Side-chain replacements in a minibinder against a MaoC family dehydratase

The surface covered by the binder combined aromatic side chains, a helical face bearing both nonpolar and basic residues, and a proline-containing stretch of strand and loop. It belonged to a MaoC family dehydratase from Hyphomicrobiales, and the binder was a 67-residue minibinder. All structures and changes in binding described here were computed, and none was measured.

Target sequence: MSLDKFLALGTTITLGSHTFEPEEIKDFARKYDPQAFHVDEVAAEKSVFGRLCASGWHTASMWMRYNLKKREDMGARPWDGPGARPEFGPSPGFTDLKWLRPVFAGDTITFTRTALSHRAMNTRPGWRVLTIRCEAHNQDGAPVLTFDSAVLLKAG

Starting binder sequence: MERYIFPNAERYEVNGETFYVDKVHFDDDDNVFYFVTRETDGELTYYLAPPGPGFTIEELLKIIQEV

Each candidate was made from the best design so far, called the working design, and compared with it.

If F6W, D22V, D29Y and V67Y were made together, the binder was predicted to bind the target far worse. In a binder loop, Y29 still lay against target R65 but could not form the aspartate's salt bridge. The terminal Y67 kept target P92 and traded M121 for V129 and A150. W6 and V22 kept their partners, although binder K23 lost its backbone hydrogen bond to target Y32. The starting sequence remained the working design.

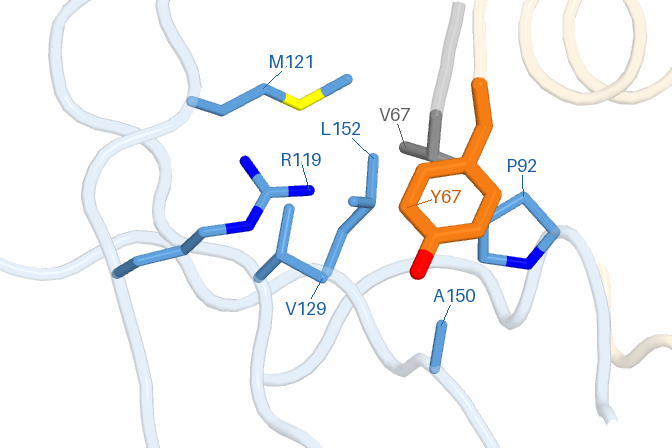
V67Y is shown near target P92, M121, V129 and A150, with the old side chain gray, the new one orange and target residues blue. Throughout, dashed lines are the polar contacts of just the one model drawn; only those that persist from model to model count as bonds in the text.

Bearing the P50D replacement, the binder was predicted to bind the target more strongly. At this position in the fourth strand, aspartate gave up the proline's packing against target M64, L68 and S91 but kept the backbone hydrogen bond to S91. Neighbouring binder A49 gained contact with target P92. Proline fits poorly in most strands, so its removal may have eased the pairing with the target. P50D was carried forward.

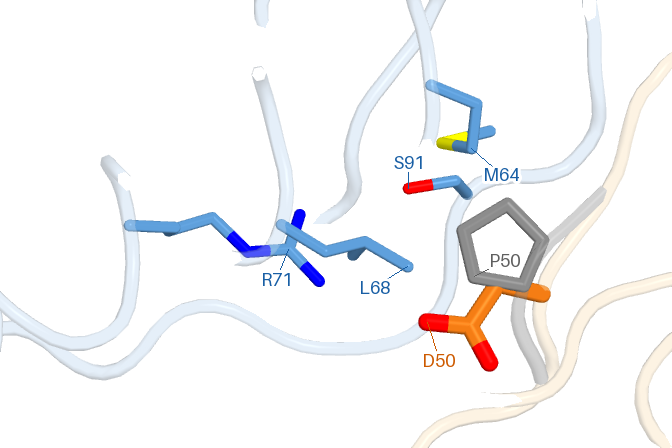
P50D is shown with target M64, L68, R71 and S91.

If N8Q, F26Y, Y47F and L48K were engineered into this binder, the target was expected to find it a far looser partner. No reliable bound arrangement emerged. Binder L48 had rested on target A60, M64 and F94, a nonpolar site likely to disfavor lysine, and F26 had lain against target F28 and the helix around M62. Neither could be singled out, and the set was discarded.

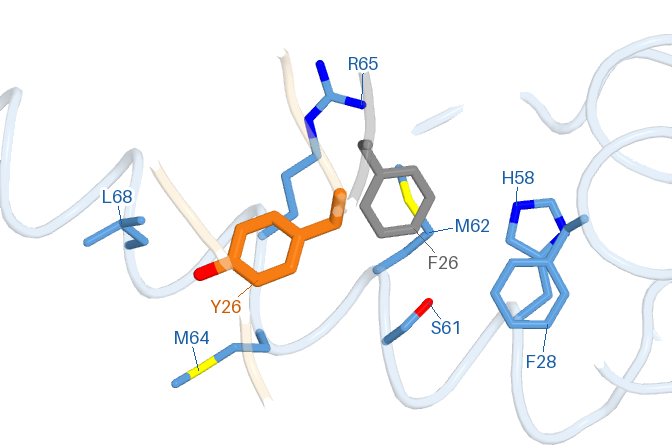
F26Y is shown with target F28, H58, S61, M62 and R65.

If Y4F, K23E, N31I and P51A were introduced, the model had the binder binding better. The loop residue I31 gave up the asparagine's hydrogen bond to target E72 but spread across R65, L68 and K69, whose aliphatic portions suit a nonpolar neighbour. Binder D29 gained a salt bridge to target K69. F4 lost the tyrosine's hydrogen bond to target Y32, E23 retained its backbone bond there, and A51 stayed peripheral. All four entered the working design, with their separate contributions unresolved.

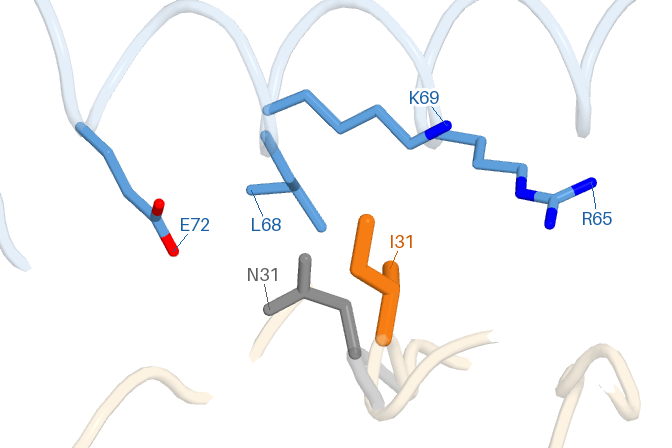
N31I is shown with target R65, L68, K69 and E72.

Bearing D50Y, the binder bound with about the same predicted strength. In the working design, D50 now touched target L68 and formed a salt bridge with R71. Tyrosine packed against both and preserved the backbone bond to S91, suggesting that the backbone mattered more here than the charge. D50 was retained.

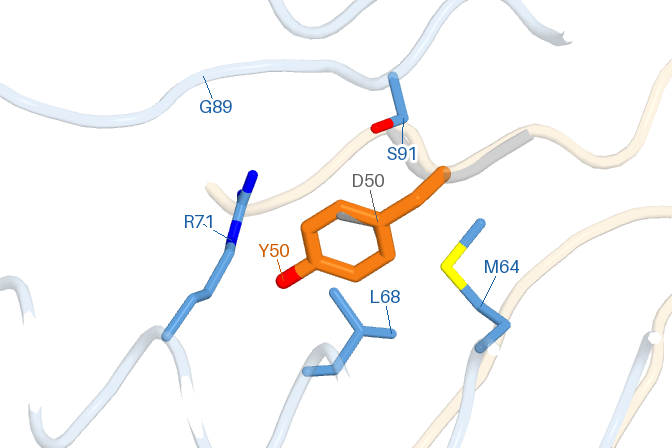
D50Y is shown with target L68, R71 and S91.

With F4I, F6M, D22Y and F35S built in, the binder was computed to be a much looser partner. Binder F35, in the third strand, had packed against target F28, Y32 and W57, and F6 against the latter two. Neither serine nor methionine held these contacts, nor did I4 engage the target. Y22 still met target Y32, but stripping the cover from this aromatic patch was probably costly. None was kept.

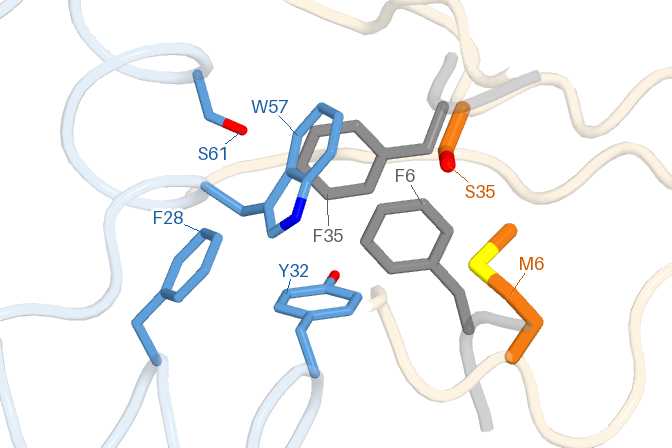
F35S and F6M are shown with target F28, Y32 and W57.

If I31D was made, the binder was predicted to bind about equally well. Aspartate lost contact with target R65, stayed against L68 and formed a salt bridge with K69. Charge pairing apparently compensated for reduced packing at this loop position. The working design kept I31.

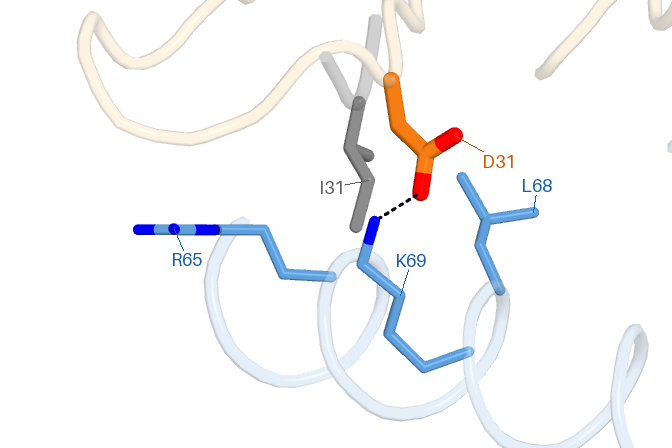
I31D is shown with target R65, L68 and K69.

Bearing D28L, F33M, L48F and I64V, the binder was expected to bind much less strongly. L28 forfeited the salt bridge to target R65, and M33 kept target S61 and M64 without reaching R65 or L68. The bulkier F48 gained target W57 and F147 but lost M64, while V64 stayed on P92. A poorer fit along the target helix was a plausible cause, and the candidate was dropped.

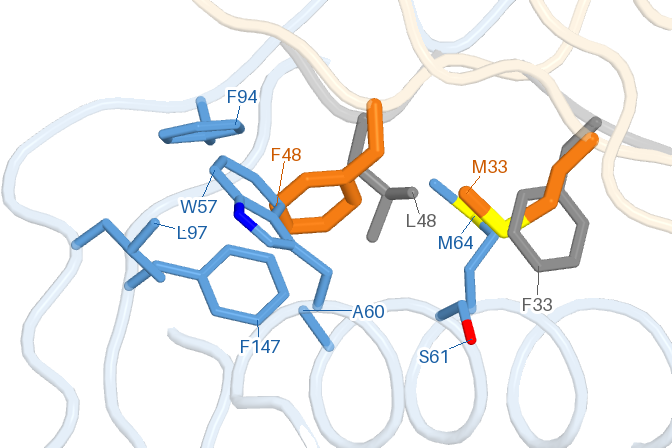
L48F and F33M are shown with target W57, A60, S61, M64, F94 and F147.

If F35L was engineered into the binder, the target was predicted to find it an essentially unchanged partner. Leucine no longer reached target F28 but still covered Y32 and W57. A sizeable nonpolar side chain thus seemed sufficient, even without a ring. F35 stayed in place.

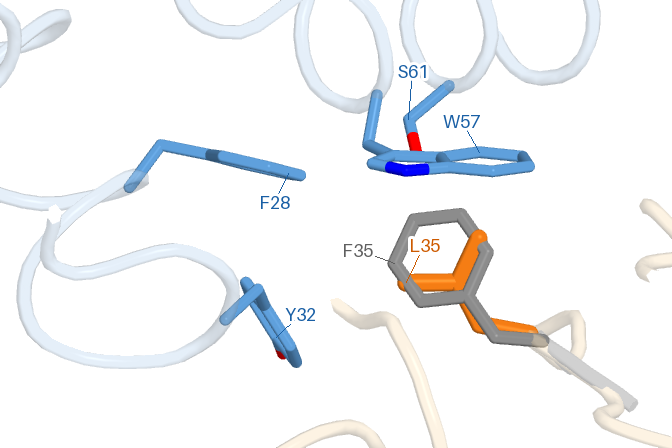
F35L is shown with target F28, Y32 and W57.

If P7R, F26H, F35W and L48I were combined, modelled binding was far worse. R7 exchanged packing on target Y32 for a hydrogen bond to the backbone of R30. H26 and I48 kept their predecessors' partners, and W35 added target S61. Elsewhere, binder F6 and V24 lost target Y32, and D28 lost its salt bridge to R65. Tryptophan may have crowded the aromatic patch, but it was not tested alone. The working design stood.

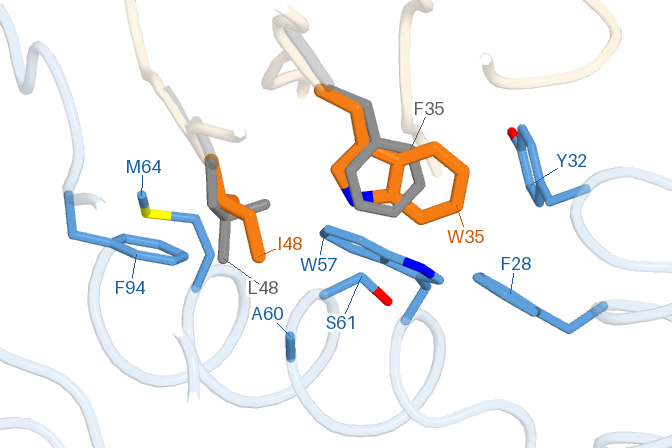
L48I and F35W are shown with target F28, Y32, W57, A60, M64 and F94.

Bearing A49W, D50E, A51L and K62E, the binder was predicted to bind far less strongly. W49 packed against target S91 as well as P92. E50 preserved the salt bridge to target R71 but lost the backbone bond to S91, while L51 and E62 made little or no contact. Disturbed strand pairing may have outweighed the added packing, and these replacements were set aside.

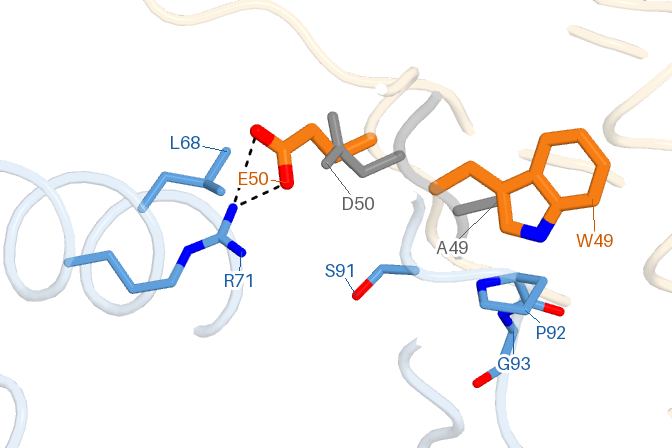
D50E and A49W are shown with target L68, R71, S91 and P92.

With H25S engineered in, the binder was computed to be about as tight a partner as before. Both histidine and serine only grazed target Y32 from their loop, so this side chain probably contributed little. Binder D29 lost its salt bridge to target K69 without evident cost. H25 was retained.

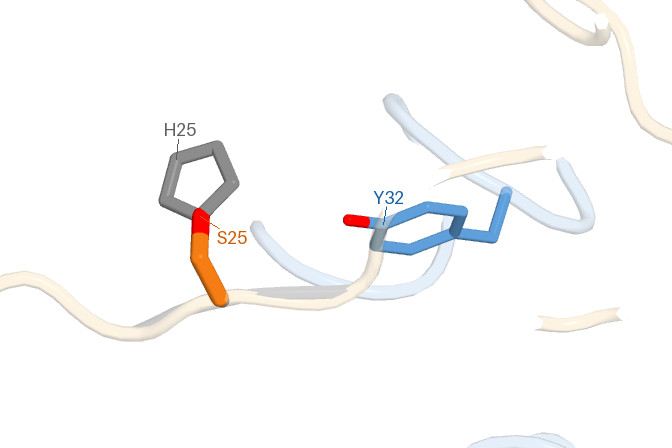
H25S is shown with target Y32.

If L48I was made alone, the binder was expected to bind about equally well. Isoleucine kept target A60, M64 and F94 and also touched W57, consistent with a site accepting either medium-sized aliphatic residue. This made L48I an unlikely sole cause of the earlier predicted loss alongside P7R, F26H and F35W. L48 remained.

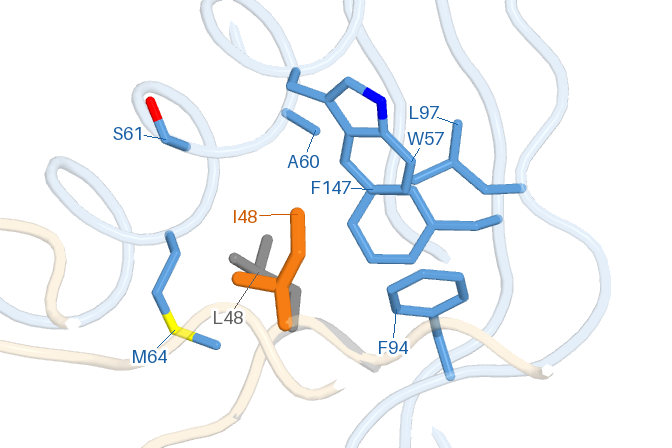
L48I is shown with target W57, A60, M64 and F94.

Bearing Y47H, the binder showed little change in predicted strength. The tyrosine, in the fourth strand, had rested on target G93, whereas histidine hydrogen-bonded to the backbone of P92 and packed against F94. The two rings seemed to offer comparable ways of meeting this target loop, and Y47 was kept.

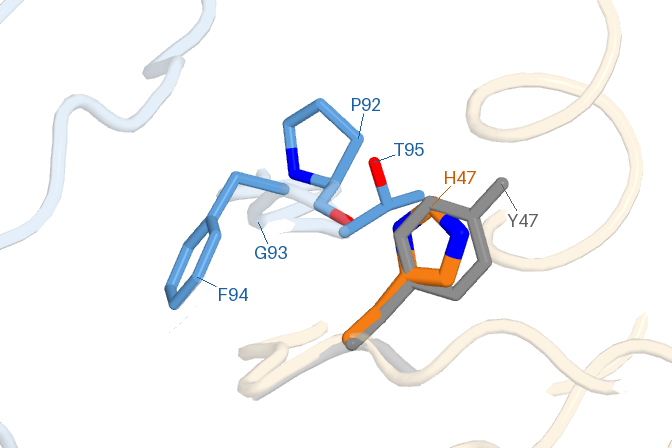
Y47H is shown with target P92, G93 and F94.

If I31F, Y46V, A49G and E66T were engineered in, the target was predicted to find the binder a far looser partner. F31 shifted from target R65 toward E72, V46 still met W57, and G49 lost the packing on P92. In the binder helix, T66 lacked the glutamate's hydrogen bond to target T123 and its salt bridge to R124. These losses could have added up, and none of the replacements was adopted.

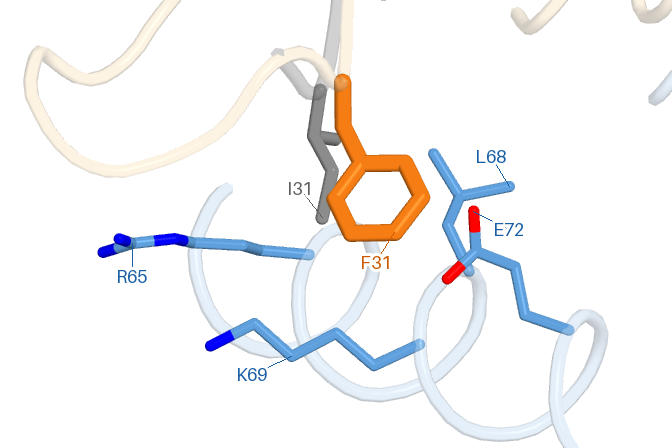
I31F is shown with target R65, L68, K69 and E72.

If V24F alone was made, the binder was computed to bind far worse. From the second strand, phenylalanine reached target F28 in addition to Y32. However, binder D22 lost its packing on Y32, and E23 lost its backbone bond to the same residue. The larger ring probably displaced this strand from its seat, so V24 was retained.

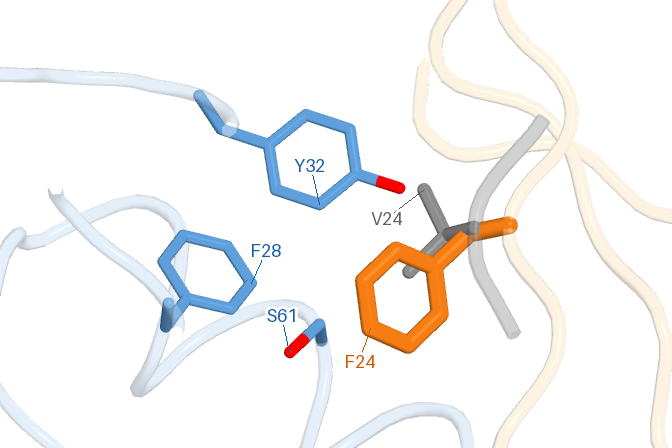
V24F is shown with target F28 and Y32.

Bearing D22P, Y46F, I63M and E66R, the binder was predicted to bind much less strongly. P22 lost target Y32 and placed a proline in a strand, while F46 stayed on W57. In the binder helix, M63 kept target P90 and L152 but lost P92 and R124. R66 replaced the salt bridge to target R124 with a like charge, which was probably unfavorable, though its share was unknown. The candidate was not kept.

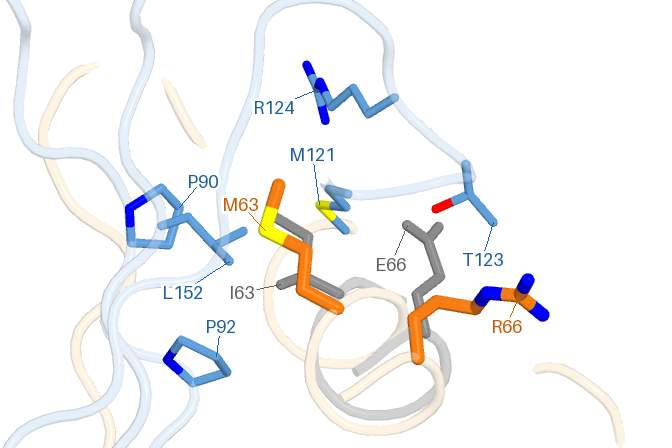
I63M and E66R are shown with target P90, P92, T123, R124 and L152.

With D22K, H25R, A49K and I64A introduced, the binder was modelled as a far looser partner. K22 still touched target Y32, R25 gained a backbone hydrogen bond to it, and K49 bonded to the backbone of target P92, from which A64 largely withdrew. Meanwhile, the backbone bonds from binder E23 to target Y32 and from D50 to S91 disappeared. The new bonds apparently did not make up for these losses, and the working design was unchanged.

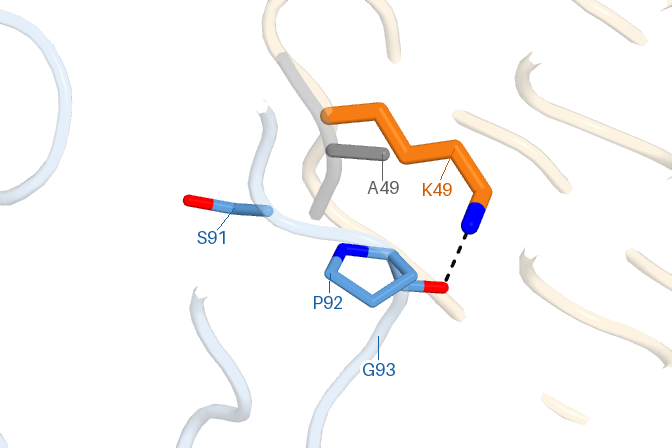
A49K is shown with target S91, P92 and G93.

The best design overall carried Y4F, K23E, N31I, P50D and P51A. It was predicted to bind better than the starting binder, with a confidently modelled interface.

Final binder sequence: MERFIFPNAERYEVNGETFYVDEVHFDDDDIVFYFVTRETDGELTYYLADAGPGFTIEELLKIIQEV

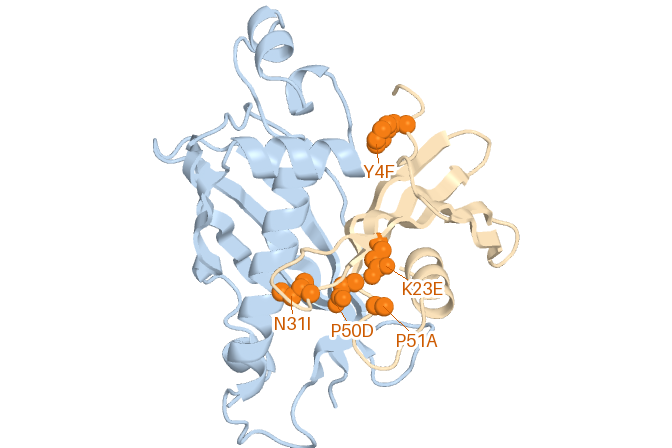
The final complex is shown with the target pale blue, the binder pale orange and side chains differing from the start as orange spheres.

Taken together, the predictions favored nonpolar cover of target Y32 and W57 by binder F6, P7, V24, F35 and Y46, with leucine tolerated at 35 and valine preferred to phenylalanine at 24. Along the target helix they favored phenylalanine at binder positions 26 and 33, and leucine or isoleucine at 48 against target A60, M64 and F94. Around target P90 and P92, the interface rested on nonpolar binder residues A49, F55, I63, I64 and V67. Acidic binder residues D28, D29 and E66 complemented target R65, K69 and R124, while position 31 accepted isoleucine or aspartate.

The predictions also favored preserving the backbone bonds from binder position 23 to target Y32 and from position 50 to target S91, with aspartate or tyrosine at 50 in preference to proline. The clearest thing to avoid was added bulk at 24. Serine at 35, lysine at 48 and loss of the acids at 28, 29 or 66 also appeared unfavorable, although each was seen only alongside other replacements.